# Reshaping a nanobody against a SnoaL-like protein

Our target is a SnoaL-like protein from Bacillales, possibly a single domain of it. The site spans strands, helices and loops, mixing hydrophobic side chains with charged ones.

Target sequence: MSTQSNNLKVECTENCGNSPKKMLLKELSIAFAENKISFCMDWMTDDVVWDLIGDKQIQGKANFEKVLIQMQGRRALELHIHNIITHGNTGSVNGTLLLNDQQSVAFCDVYNFRGTVKNAKIKAITSYVIKIS

Starting nanobody: QVQLVESGGGLVQSGDSLRLSCTASGRISDIVTMGWYRQAPGKRRELVADIFIFGFTKYADSVKGRFTISRDNTKDTVYLQMNSLKPEDTAVYYCNAKDILLDKDYWGKGTQVTVSS

Numbering runs sequentially along each chain, without an antibody scheme. Target residues are marked as such, and all others are the binder's. Every structure and outcome here is predicted, and nothing has been measured in the lab.

At the start, CDR2 supplies most contacts: F52, I53, F54 and F56 rest on largely hydrophobic surface, and D50 pairs with target R74. We compare each variant with the template, our best design so far.

## 1. I31K, I53R and I100Y

We begin with I31K, I53R and I100Y, which are expected to hurt badly. In the template, I31's backbone hydrogen-bonds to target K56, I53 touches target W50 and L52, and I100 meets target K66 and V67. The variant has no reliable pose, so we cannot assign blame.

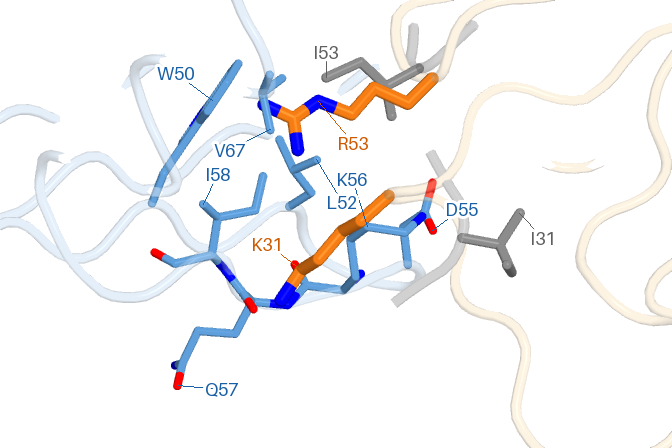
I53R and I31K laid onto the earlier pose near target W50, L52 and K56, with old side chains gray, new ones orange and the target blue. Each close-up shows one of several predicted models, with close polar atoms joined by dashes; the description keeps to bonds found in a majority of the models.

## 2. V32P and I100G

V32P with I100G should also hurt severely. V32 lies against target K56, and proline may distort its loop, while glycine removes I100's packing side chain. Without a trustworthy pose, both explanations are guesses.

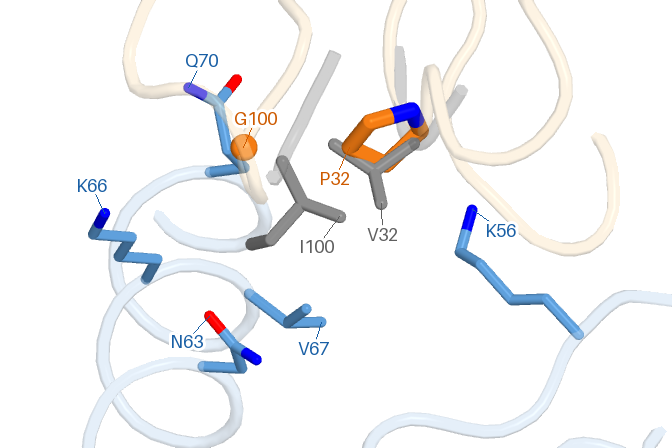
I100G and V32P beside target K56, K66 and V67.

## 3. S29A, I53F and F56G

For S29A, I53F and F56G, the prediction is that they hurt greatly. S29 only grazes the target, but F56 covers target M71, R74 and L99. Removing that ring is a plausible cause, though no dependable pose emerges to check it.

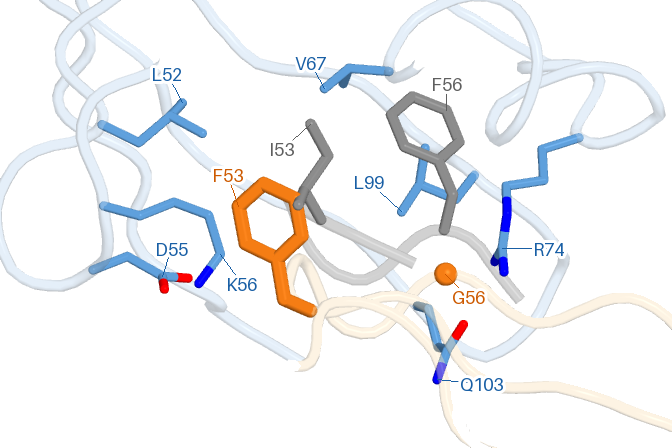
F56G and I53F near target L52, R74 and L99.

## 4. D50W and F52Y

D50W plus F52Y is expected to do a lot of harm. Tryptophan cannot reproduce D50's salt bridge to target R74, and tyrosine adds a hydroxyl where F52 meets target V67, Q70, M71 and R74. The variant's placement is too uncertain to say more.

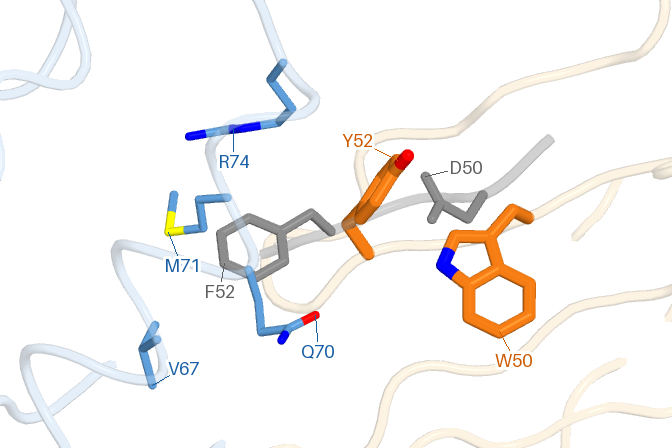
F52Y and D50W by target Q70, M71 and R74.

## 5. I31V and F52L

I31V and F52L should make little difference. Leucine keeps the contacts with target Q70, M71 and R74, while I53 picks up target V67. Position 31 loses its backbone bond to target K56. An aromatic ring seems unnecessary at 52, but the template stays.

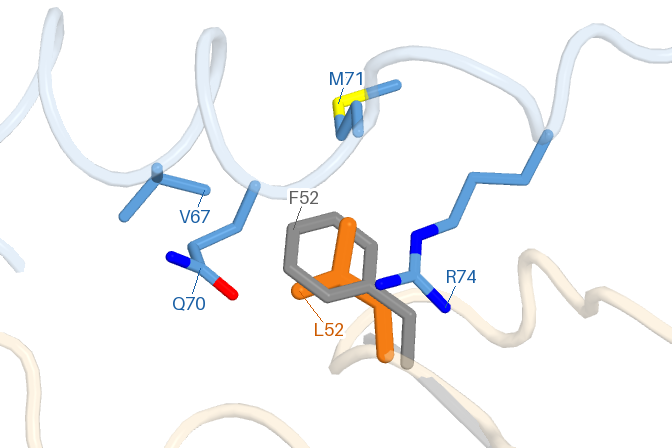
F52L against target V67, Q70, M71 and R74.

## 6. D30E, I31F and V32I

With D30E, I31F and V32I, we expect neither help nor harm. E30 remains peripheral, I32 still touches target K56, and position 31 again loses its backbone bond. New CDR3 contacts with target N63 and Q70 may compensate. We keep the starting design.

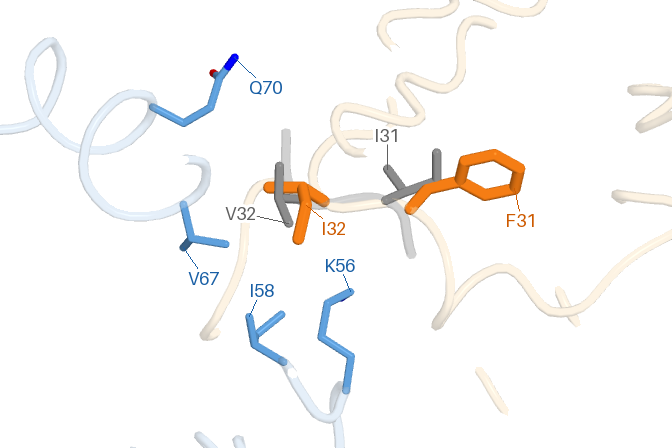
V32I and I31F near target K56, I58 and V67.

## 7. V32Y, F54E and F56Y

Next come V32Y, F54E and F56Y, predicted to hurt heavily. F54 sits among target F32, W50, L52 and V129, where a buried negative charge could be costly. No credible pose is available to separate that from the effects of the tyrosines.

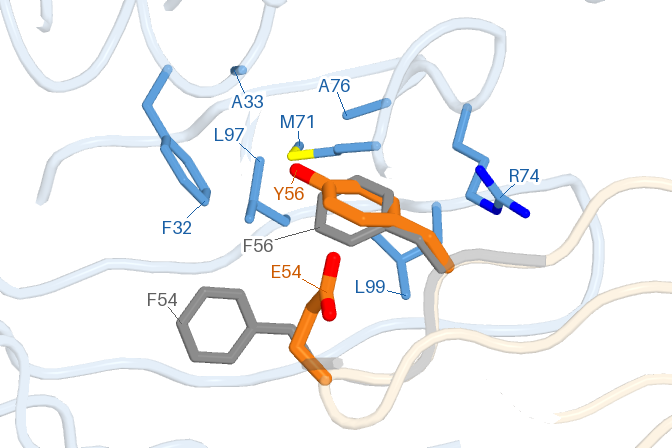
F54E and F56Y laid onto the earlier pose near target F32, M71 and L99.

## 8. I53R, G55E and T57N

I53R, G55E and T57N are expected to help, and become part of the template. Where glycine hardly made contact, E55 hydrogen-bonds to target Q103 and pairs with target K131, perhaps explaining the gain. R53 keeps target W50, and N57 stays marginal. The pose shifts, taking CDR1 bonding from target K56 to target D55. Notice that I53R also appeared in our first variant: its companions matter.

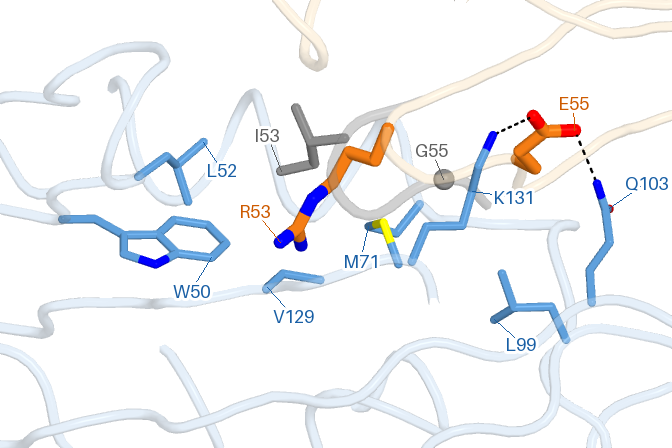
I53R and G55E with target W50, Q103 and K131.

## 9. I31M and I51V

I31M together with I51V should hurt. Methionine trades target I58 for target L52 while keeping target K56 and V67, and position 51 only brushes target R74 either way. These contacts do not explain the decline.

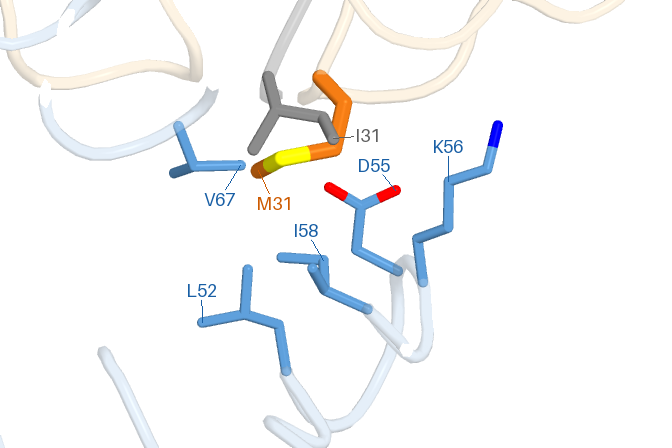
I31M among target L52, K56, I58 and V67.

## 10. V32Y, R53L and E55I

The prediction for V32Y, R53L and E55I is that they help, so we carry them forward. The pose moves again. V32 had no stable contact, whereas Y32 lies across target K56, I58 and V67. L53 leaves target W50 for target L52 and K56, and I55 exchanges glutamate's polar bonds for packing on target V129. Backbone bonding to target K56 returns. Better hydrophobic coverage apparently outweighs the salt bridge.

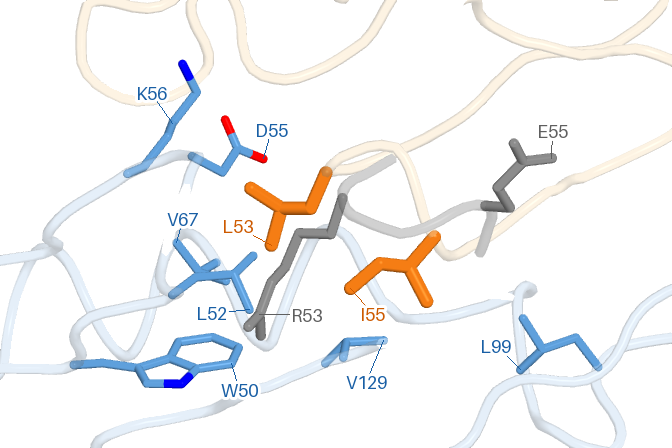
E55I and R53L near target L52, K56 and V129, with the old binder laid onto the new pose.

## 11. D50G, F52I and I100V

D50G, F52I and I100V are expected to hurt a great deal. The salt bridge to target R74 vanishes, and positions 52 and 58 also let go of that arginine. V100 trades target V67 for target K66. Abandoning the arginine is a likely cause, though no edit is isolated.

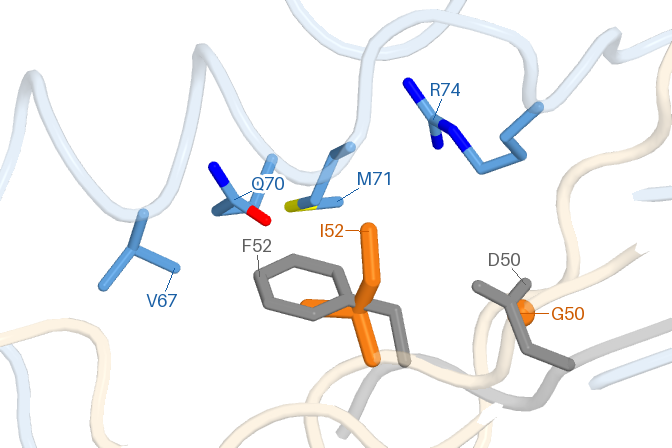
F52I and D50G beside target Q70, M71 and R74.

## 12. T33I, F52L and N57T

T33I, F52L and N57T should help, giving us a new template. Threonine at 33 scarcely reached the target, but isoleucine packs against target Q70. L52 releases target V67 and keeps its other partners. Position 57 switches its hydrogen bond from target Q103 to target N100, while Y59 and the framework bond to target Q103 and Q102. Since F52L was part of a neutral variant earlier, this polar network and I33 may matter more.

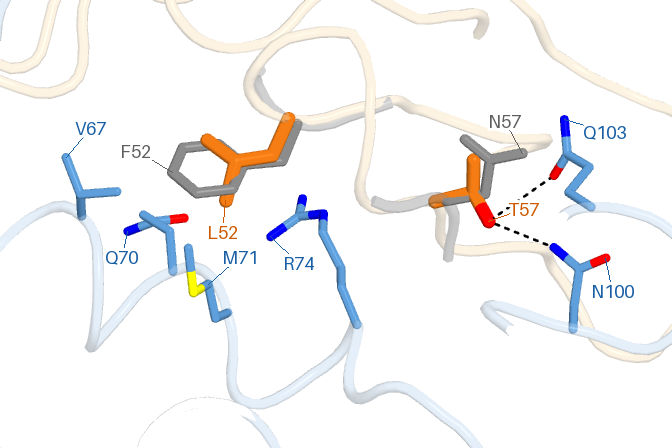
F52L and N57T with target M71, R74, N100 and Q103.

## 13. Y32I, D50E and L53S

Now take Y32I, D50E and L53S, predicted to hurt sharply. E50 preserves the salt bridge to target R74. However, I32 gives up tyrosine's packing, and S53 swaps target W50, L52 and K56 for a hydrogen bond to target D55. Positions 54 and 55 also leave target L52, suggesting that uncovering this hydrophobic patch is costly.

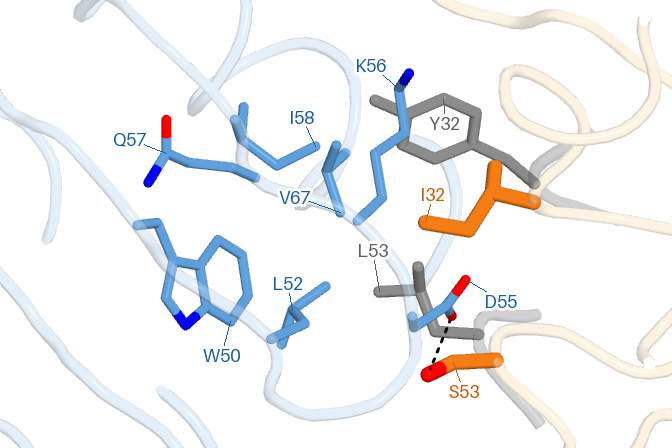
L53S and Y32I near target W50, L52, D55 and K56.

## 14. S29E and F54G

S29E and F54G are expected to help, and we adopt both. Position 29 goes from grazing target K56 to a backbone hydrogen bond with it. Glycine surrenders the ring's packing on target L52, D55, V129 and K131, while framework K75 gains contact with target G54. Perhaps the loop settles better without the ring now that L53 and I55 cover the patch, but neither edit is tested alone.

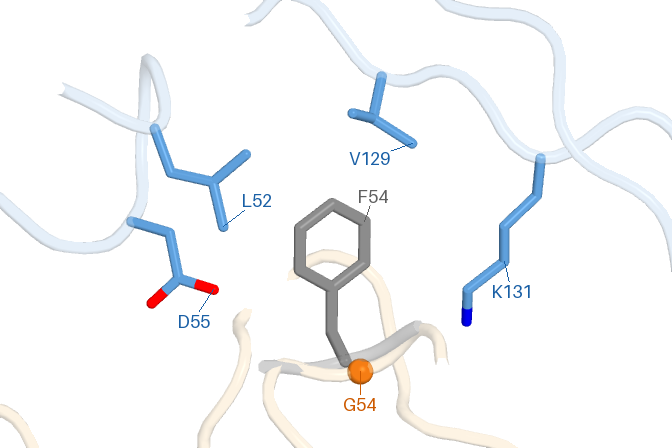
F54G near target L52, D55, V129 and K131.

## 15. F56W, K58D and Y59M

We expect F56W, K58D and Y59M to hurt. Tryptophan additionally reaches target F32 and L97, and aspartate removes a positive charge beside target R74. Both look attractive, but M59 loses tyrosine's hydrogen bond to target Q103, which may count for more.

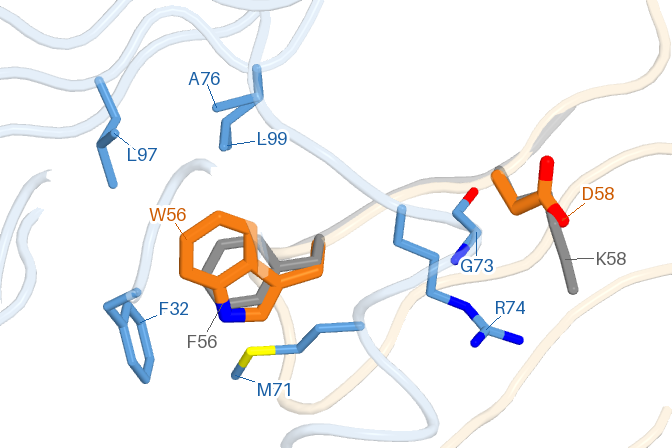
F56W and K58D around target F32, R74 and L97.

## 16. I55Y, Y59F and L101I

I55Y, Y59F and L101I should hurt as well. Y55 leaves target L52, reaches target V105 and K131, and bonds to the backbone of target V129. I101 keeps its backbone bond to target K66 but loses packing there. F59 lacks the hydroxyl for target Q103, echoing the previous variant's loss.

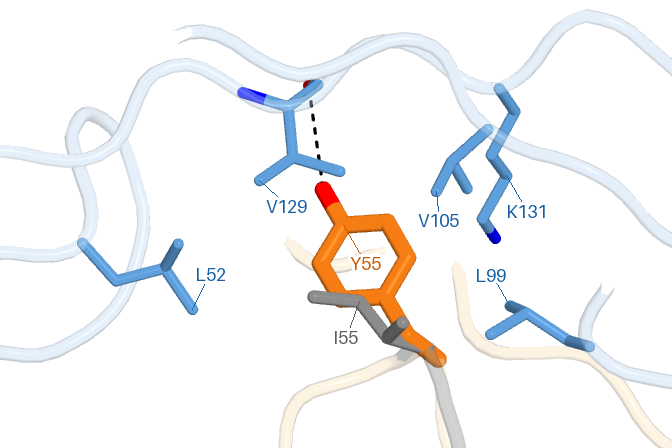
I55Y among target L52, V105, V129 and K131.

## 17. I33E, T57L and L101D

I33E, T57L and L101D are predicted to hurt substantially. E33 replaces packing with a hydrogen bond to target Q70 and a salt bridge to target R74. But L57 drops the bond to target N100, D101 leaves target K66 while bonding to target N63, and E29 and Y59 lose their hydrogen bonds. The new polar contacts seem unable to repay those losses.

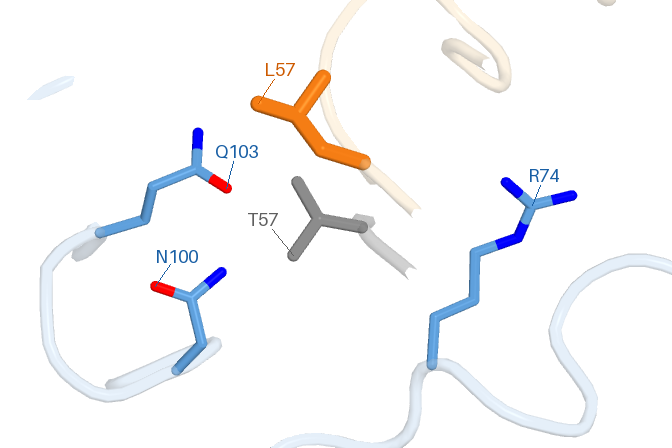
T57L beside target R74, N100 and Q103.

## What this target wants

The best design is variant 14, with a confidently modelled interface and a large predicted gain over the start. It carries S29E, V32Y, T33I, F52L, I53L, F54G and G55I, with position 57 back at threonine.

Final sequence: QVQLVESGGGLVQSGDSLRLSCTASGRIEDIYIMGWYRQAPGKRRELVADILLGIFTKYADSVKGRFTISRDNTKDTVYLQMNSLKPEDTAVYYCNAKDILLDKDYWGKGTQVTVSS

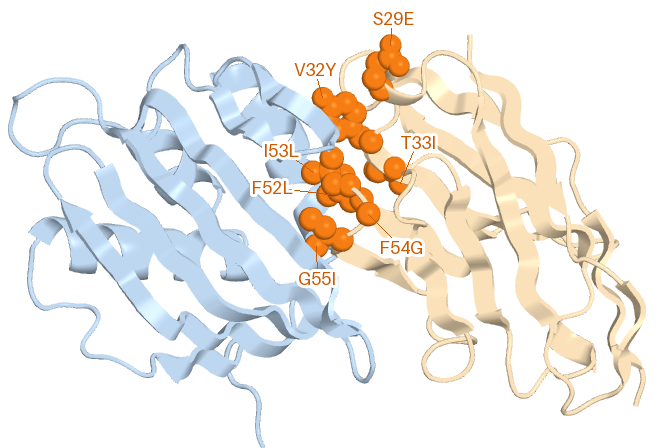
The final complex, with the target pale blue, the binder pale orange and side chains that differ from the start as orange spheres.

Because the edits come in groups, advice on individual positions remains inference. The predictions favor hydrophobic coverage: Y32 over target K56, I58 and V67, aliphatic side chains at 53 and 55 around target L52, and I33, L52 and I100 against the helix bearing target Q70. In that setting, position 54 can be glycine.

At target R74, they favor aspartate at 50, with L52 and F56 packed alongside. Around the edges, they favor hydrogen bonds from T57 and Y59 to target N100 and Q103, from the CDR1 backbone to target K56, and from L101's backbone to target K66.

They argue against uncovering the hydrophobic patch, abandoning target R74 or removing Y59's hydroxyl. A bigger ring or an extra salt bridge is no guarantee of a predicted gain when existing contacts are lost along the way.